Researcher: The residue that stands out at this site is an arginine, in a loop beside the target's last strand. The target is a ShlB/FhaC/HecB family hemolysin secretion/activation protein from Ralstonia, possibly just one domain, and the binder is an 88-residue minibinder.

Target: SHFGKLDGTASPHLPLPAIGRAALAYRAQVSAQWSNVALFGSEQIFAGGMGSVRGFREGIISGDRGLTLRNEVVWGNVPVLAGVRIEPYVFLDGGQTQLVANQHWQYLAGTGVGVRLAASAGQHAFTSELLLGHALVQPAELGSKPTVLLATMNWTY

Starting binder: GKKRRNTLTILFRLLPNGNLVVAIMRTVTDDDDDDDDETITILEVYTIDPGGEIIKKIRYVSDKDVSFESVLRDVFKEIDDDDDDDDD

Computed backbone of the complex, before any changes:
Amino acid sequence: SHFGKLDGTASPHLPLPAIGRAALAYRAQVSAQWSNVALFGSEQIFAGGMGSVRGFREGIISGDRGLTLRNEVVWGNVPVLAGVRIEPYVFLDGGQTQLVANQHWQYLAGTGVGVRLAASAGQHAFTSELLLGHALVQPAELGSKPTVLLATMNWTY
Amino acid sequence: GKKRRNTLTILFRLLPNGNLVVAIMRTVTDDDDDDDDETITILEVYTIDPGGEIIKKIRYVSDKDVSFESVLRDVFKEIDDDDDDDDD
Repeated sequence: SHFGKLDGTASPHLPLPAIGRAALAYRAQVSAQWSNVALFGSEQIFAGGMGSVRGFREGIISGDRGLTLRNEVVWGNVPVLAGVRIEPYVFLDGGQTQLVANQHWQYLAGTGVGVRLAASAGQHAFTSELLLGHALVQPAELGSKPTVLLATMNWTY
Repeated sequence: GKKRRNTLTILFRLLPNGNLVVAIMRTVTDDDDDDDDETITILEVYTIDPGGEIIKKIRYVSDKDVSFESVLRDVFKEIDDDDDDDDD
């Protein structure tokens, strides 16, 4: 039952005018959740991590209510080696969460650049991503705002 | 017939203190039309100092499909909690 809890996600995509040889697009992902009751941790909304607010560790803030917004401008058709697709991007992400119990809002914002690589051959699928991110807004108790380097790889066969 | 799918997911995160966290997850799924899917997940997380020495290792094994993000939430929180106690 979702009585007292409401959530949703949207992922709009908007092509932009090309700049020279670069094909550009704006992509966003919005996730939101609202609850009138305190939830156990697995039911909460999380912010921080590659899937929500980049530049922060997975789930660095959480709550019963919240909003995350991921924004990218991506470049397509960048010339690469045959059979390898590359996708550079810049990002600006934000998120906020609140616990019903204490009504305290916590906020994140992060920005940076990244590049995605994809290749496939037969049954093999390979993706990779490199991200350089910087914290713009974080809860004060976290101290200084870091710059982080993160890389991921996924290989399916 | 039996179909086997392998997925290897690796995350590298360079921390502000110069330590490198490497999380490696391997998931093997045997897909069978007549049986329940059987999944084995092995996650290993290493913390490596700037000199290249492994200073922390966490190993997790599950016979279920687990979310990479949820396990990372728990692991990174544990790493952050330990660093607060040993901040010199």

How do they meet?

Modeller: Every structure and outcome here is a computed prediction, not a measurement. The binder's first strand pairs with the target's, its even positions from 6 to 14 making backbone hydrogen bonds along Tyr157 to Leu149. The binder's helix lies over the target's Phe46 and the loop holding that arginine, Arg57, with Glu58 and Gly59. All mutations are in the binder, and each trial is compared with the incumbent, the best design so far.

Researcher: What does Arg5Lys/Ile10Lys/Leu14Phe do on the strand?

Modeller: It ranks far worse. Lys5 gains contact with the target's Thr156, while Phe14 loses the backbone bond to Leu149. Lys10 still lies against the target's Met153, but a charged group may suit that greasy neighbour poorly.

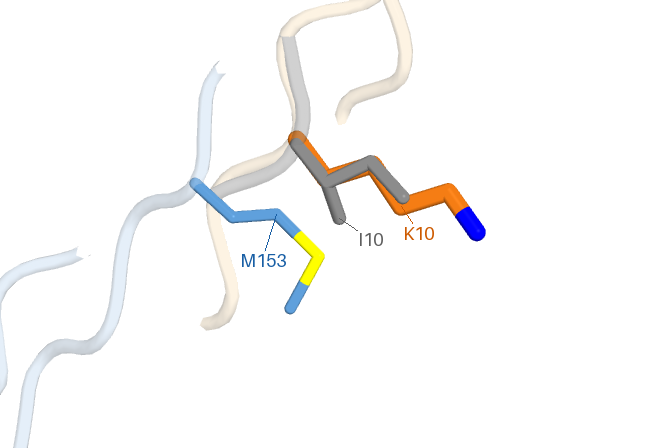
Ile10Lys is shown with the target's Met153, with the old side chain gray, the new one orange and the target blue. Each close-up shows one of several predicted models, with close polar atoms joined by dashes; some don't hold up in repeat predictions, and the text doesn't count them.

Researcher: And Phe12Leu/Phe76Tyr/Asp80Glu?

Modeller: The ranking hardly moves. Leu12 keeps its backbone bond and packing with the target's Ala151, Tyr76 still covers Arg57 and Glu58, and Glu80 preserves the salt bridge to Arg57. Each retains the essential chemistry of its predecessor.

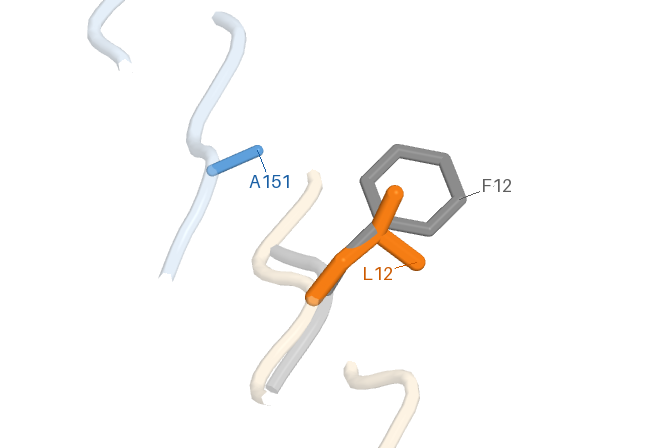
Phe12Leu is shown with the target's Ala151.

Researcher: How does Arg4Met/Thr7His/Arg73Leu fare?

Modeller: Worse. Met4 remains peripheral, and His7 adds a hydrogen bond to the target's Asn154. On the helix, Leu73 keeps the target's Phe46 and Glu58 but misses Gly59, so lost reach or lost positive charge may contribute.

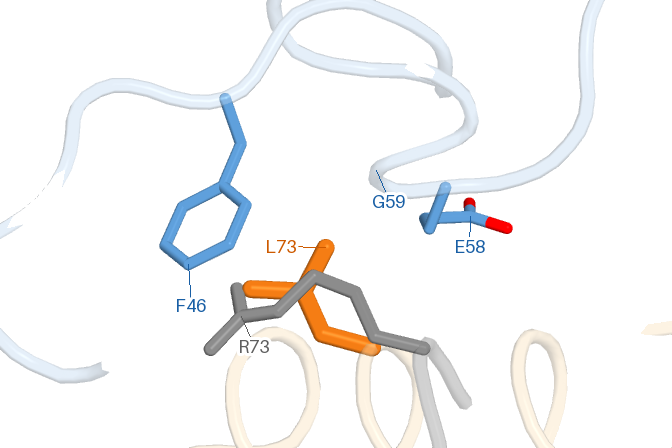
Arg73Leu is shown with the target's Phe46, Glu58 and Gly59.

Researcher: What about Glu69Met/Arg73Glu/Asp80Glu on the helix?

Modeller: This ranks worse. Met69 settles against the target's Met50 and Glu58, and Glu80 holds the salt bridge. However, Glu73 loses Gly59 and brings an acid toward Glu58, a plausible cost. The binder's Leu8, Leu72 and Phe76 also give up some packing.

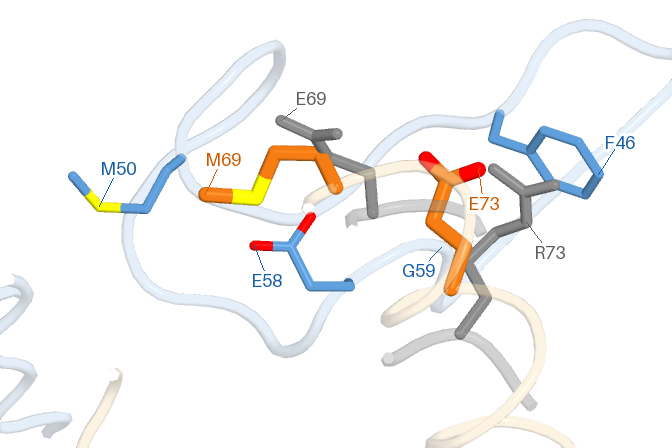
Arg73Glu and Glu69Met are shown with the target's Phe46, Met50, Glu58 and Gly59.

Researcher: Next is Ile10Phe/Leu72Glu/Lys77Glu.

Modeller: That trial ranks far worse. Glu72 replaces a hydrocarbon with a negative charge close to the target's Glu58, suggesting repulsion, and Glu77 makes no lasting contact. Phe10 keeps isoleucine's contacts with the target's Met153, though its bulk could be a problem.

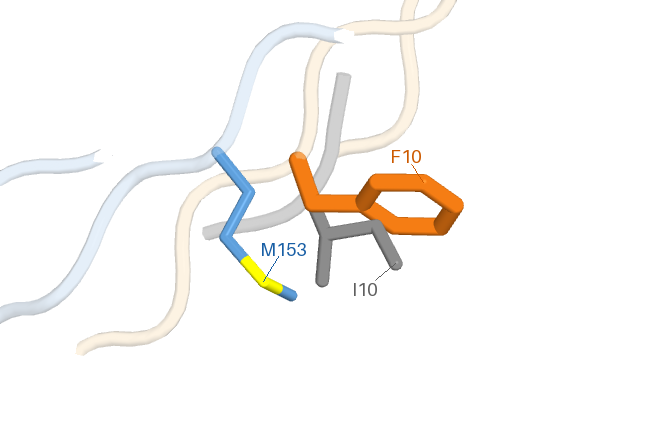
Ile10Phe is shown with the target's Met153.

Researcher: Where does Thr9Gln/Arg73Met/Phe76Met land?

Modeller: About level with the incumbent. Gln9 touches the target's Asn154 without threonine's hydrogen bond, and Met76 keeps Arg57 but leaves Glu58. Met73 retains all of arginine's packing, so a long, flexible chain seems able to serve there without a charge.

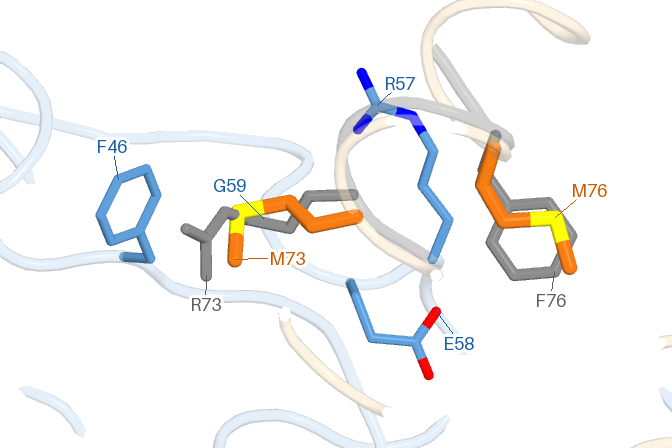
Arg73Met and Phe76Met are shown with the target's Phe46, Arg57, Glu58 and Gly59.

Researcher: And Arg4Gly/Phe12Ile/Leu72Val, all smaller side chains?

Modeller: The rank is much the same. Arg4 has little contact to lose, and Val72 still reaches the target's Glu58. Ile12 stops packing against the target's Ala151 but keeps the backbone bond, suggesting that the ring is dispensable.

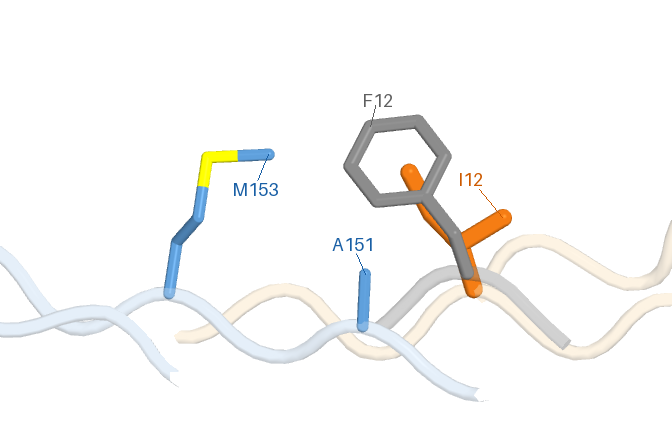
Phe12Ile is shown with the target's Ala151 and Met153.

Researcher: What happens with Leu14Gly/Pro16Ala at the strand's end?

Modeller: No real change in rank. Gly14 still bonds to the target's Leu149, since backbone pairing needs no side chain. Ala16 gives up proline's contact with the target's Pro146, while the binder's Leu15 gains one with Val148.

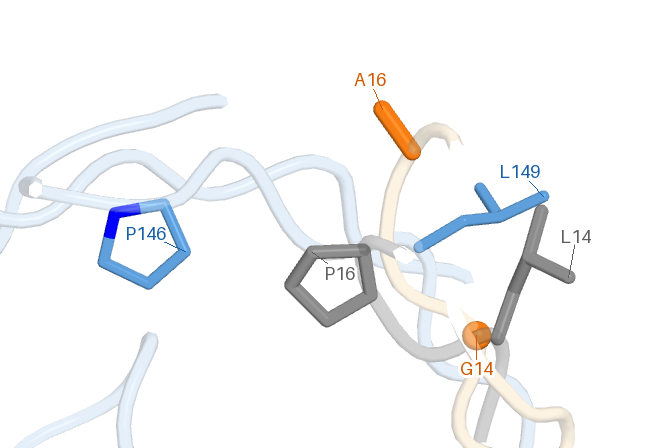
Leu14Gly and Pro16Ala are shown with the target's Pro146 and Leu149.

Researcher: How about Leu14Met/Pro16Arg/Phe76Trp?

Modeller: It ranks about the same. Trp76 covers the same loop residues and adds a hydrogen bond to the target's Glu58, and Arg16 keeps contact with Pro146. Met14 loses the backbone bond to Leu149, so that loss alone probably doesn't explain the first trial.

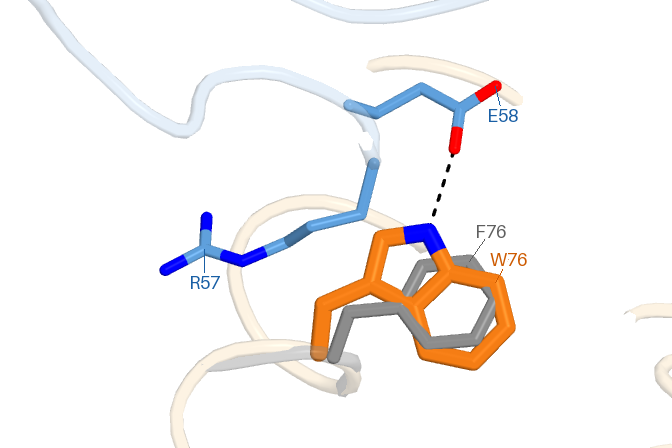
Phe76Trp is shown with the target's Arg57 and Glu58.

Researcher: Leu72Phe/Arg73Phe puts neighbouring rings on the helix. The result?

Modeller: A worse rank. Phe73 retains arginine's packing partners, but Phe72 only grazes the target's Glu58, and the binder's Phe76 loses Arg57. The rigid rings may disturb how the helix sits on the loop.

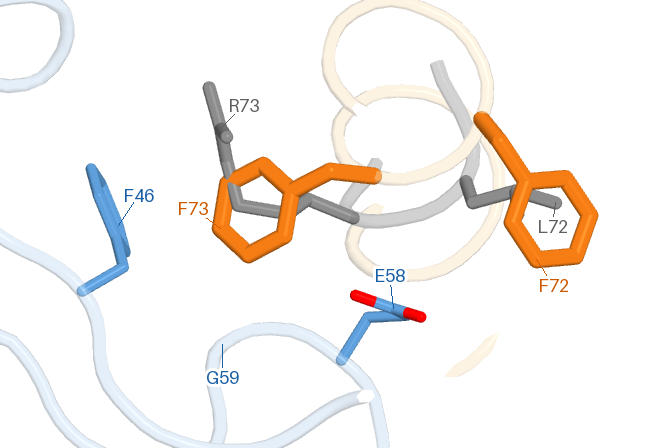
Arg73Phe and Leu72Phe are shown with the target's Phe46, Glu58 and Gly59.

Researcher: And Arg5Lys/Leu72Val/Arg73Leu?

Modeller: It ranks worse. Lys5 stays marginal, Leu73 misses the target's Phe46, Val72 hardly reaches Glu58, and the binder's Phe76 comes off Arg57. Valine is tolerated in an earlier combination, whereas both designs with Leu73 fall back, which casts suspicion on that shorter, branched chain.

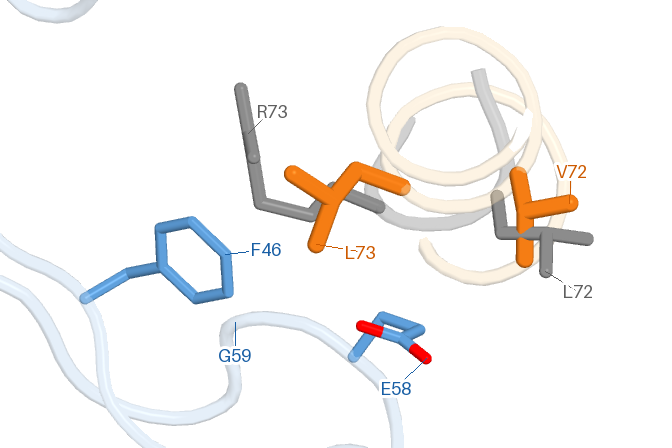
Arg73Leu and Leu72Val are shown with the target's Phe46, Glu58 and Gly59.

Researcher: What comes of Leu11Arg/Phe76Tyr?

Modeller: It ranks better and becomes the incumbent. Leu11 only packs against the target's Leu150 and Thr152; Arg11 keeps Leu150, hydrogen-bonds to Thr152 and forms a salt bridge with Glu58. Tyr76 keeps phenylalanine's contacts. A long, polar chain at 11 may suit this partly polar patch, though neither mutation is isolated.

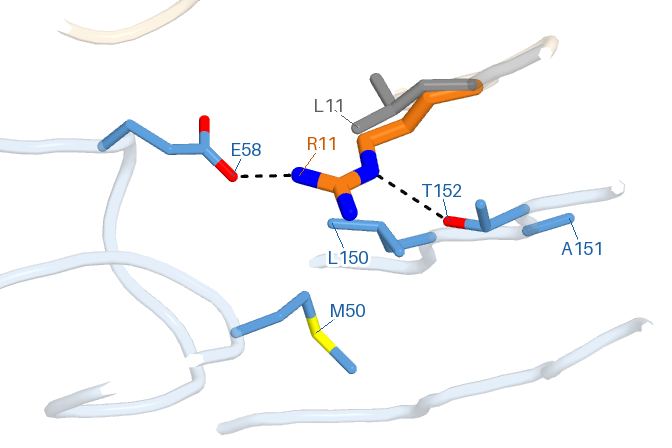
Leu11Arg is shown with the target's Met50, Glu58, Leu150, Ala151 and Thr152.

Researcher: From that design, what does Thr9Asn/Phe12Met/Arg13Met do?

Modeller: It leaves the rank about where it is. Asn9 preserves the hydrogen bond to the target's Asn154, and Met12 keeps only its backbone bond. Met13 keeps arginine's contact with the target's Arg57 and spreads onto Phe56, Val148 and Leu150, but the binder's Thr7 and Arg11 lose hydrogen bonds, perhaps offsetting that.

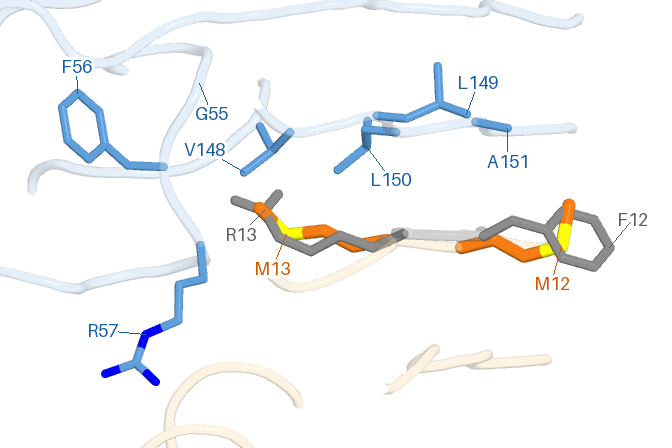
Arg13Met and Phe12Met are shown with the target's Gly55, Phe56, Arg57 and Val148 to Ala151.

Researcher: And Thr9Asn/Arg11Glu/Phe12Leu, which reverses a charge?

Modeller: This ranks better, and all three mutations carry forward. Asn9 still bonds to the target's Asn154, and Leu12 keeps only its backbone bond to Ala151. Glu11 packs against Leu150 and Thr152 but trades the salt bridge for a like charge near Glu58, so its contacts don't explain the gain. The binder's Arg13 does acquire a hydrogen bond to the backbone of the target's Phe56, which may help.

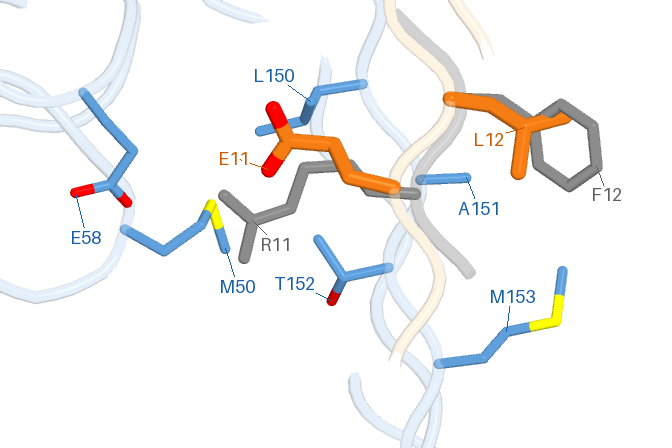
Arg11Glu and Phe12Leu are shown with the target's Met50, Glu58 and Leu150 to Met153.

Researcher: What about Lys56Phe/Val66Leu/Lys77Asp?

Modeller: The rank stays about level. The binder's positions 56 and 66 have no stable target contact before or after. Asp77 turns a glancing contact with the target's Arg57 into a salt bridge, perhaps redundant because the binder's Asp80 already supplies one.

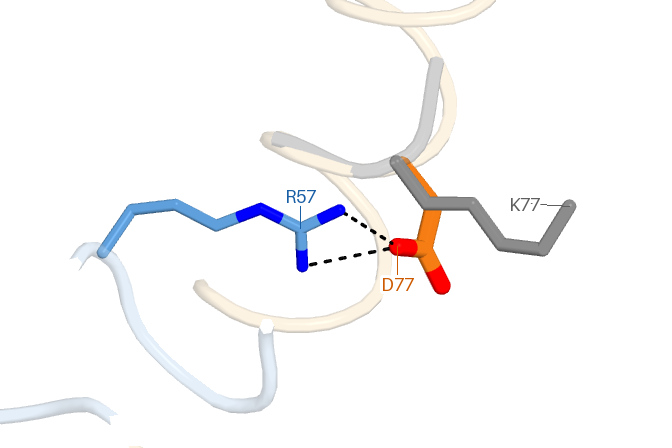
Lys77Asp is shown with the target's Arg57.

Researcher: How does Asn9Ser/Glu11Lys compare?

Modeller: It ranks worse. Ser9 keeps the bond to the target's Asn154, and Lys11 restores a salt bridge to Glu58 but leaves Leu150. The binder's Arg13 loses its bond to Phe56, and Arg73 loses Gly59. Pairing charges at 11 is evidently not enough; the packing and neighbouring contacts may matter more.

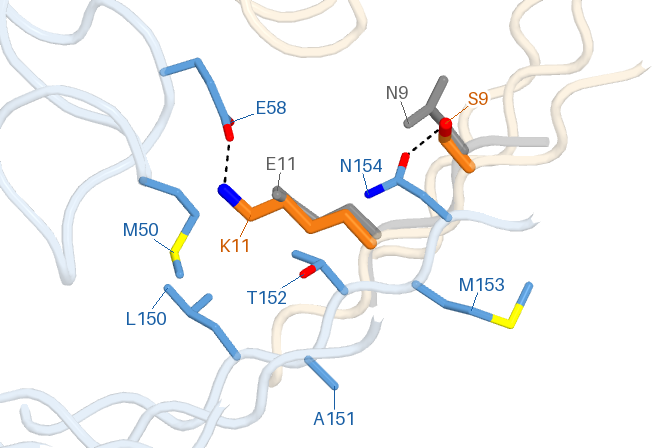
Glu11Lys and Asn9Ser are shown with the target's Met50, Glu58 and Leu150 to Asn154.

Researcher: And Lys77Asp/Asp80Glu?

Modeller: Neither better nor worse. Both acids form salt bridges with the target's Arg57, while the binder's Arg13 loses its bond to Phe56. An extra acid again brings no evident benefit, and losing that bond need not lower the rank.

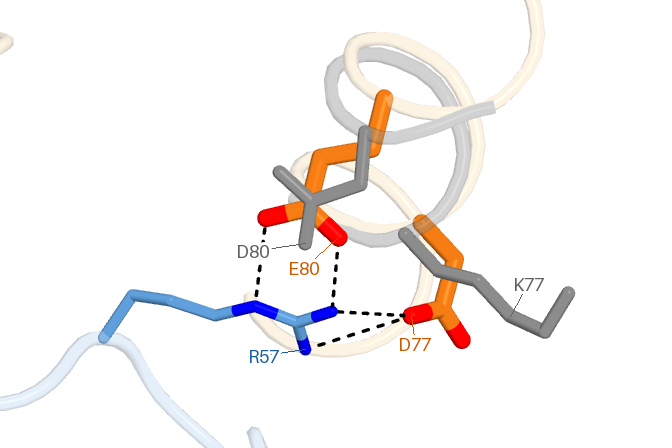
Asp80Glu and Lys77Asp are shown with the target's Arg57.

Researcher: What does Arg5Lys/Arg13Glu do?

Modeller: It ranks far worse. Lys5 keeps arginine's contact with the target's Thr156. Glu13 holds Leu150 but loses both Arg57 and the bond to Phe56, whose backbone oxygen needs a donor that glutamate lacks. Since methionine is tolerated at 13 while still touching the loop, lost loop contact is the likelier cause. Lys5 is not cleared, though, as every design containing it ranks worse.

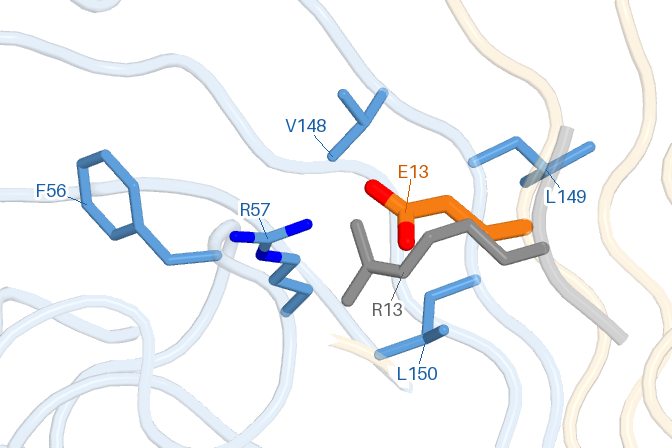
Arg13Glu is shown with the target's Phe56, Arg57, Val148, Leu149 and Leu150.

Researcher: Which design is best overall?

Modeller: The one carrying Thr9Asn/Leu11Glu/Phe12Leu/Phe76Tyr relative to the start. It ranks better than the starting binder, and its interface is predicted with confidence.

Final binder: GKKRRNTLNIELRLLPNGNLVVAIMRTVTDDDDDDDDETITILEVYTIDPGGEIIKKIRYVSDKDVSFESVLRDVYKEIDDDDDDDDD

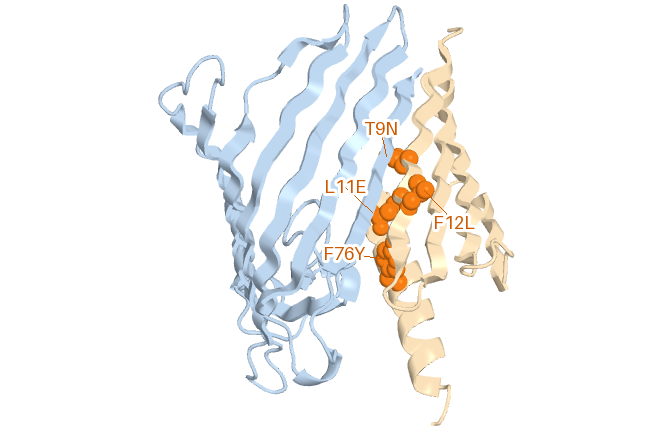
The final complex is shown with the target pale blue, the binder pale orange and the side chains that differ from the start as orange spheres.

Researcher: So what does this target want from a binder?

Modeller: With the caution that mutations always come in groups, the predictions favor a strand paired along the target's Leu149 to Tyr157 and a helix covering its Arg57 loop. On the binder's strand, they favor a hydrogen-bonding side chain at 9, isoleucine at 10 against Met153, and a long, polar residue at 11 that keeps contact with Leu150, with glutamate ranking best. Position 12 accepts several hydrophobic residues, and 13 suits arginine or methionine reaching the loop.

On the helix, they favor leucine at 72, a long, flexible chain at 73 spanning the target's Phe46, Glu58 and Gly59, a ring or methionine at 76, and an acid at 80 for Arg57. They disfavor combinations with lysine at 5 or 11, lysine or phenylalanine at 10, glutamate at 13, glutamate or phenylalanine at 72, and leucine, glutamate or phenylalanine at 73.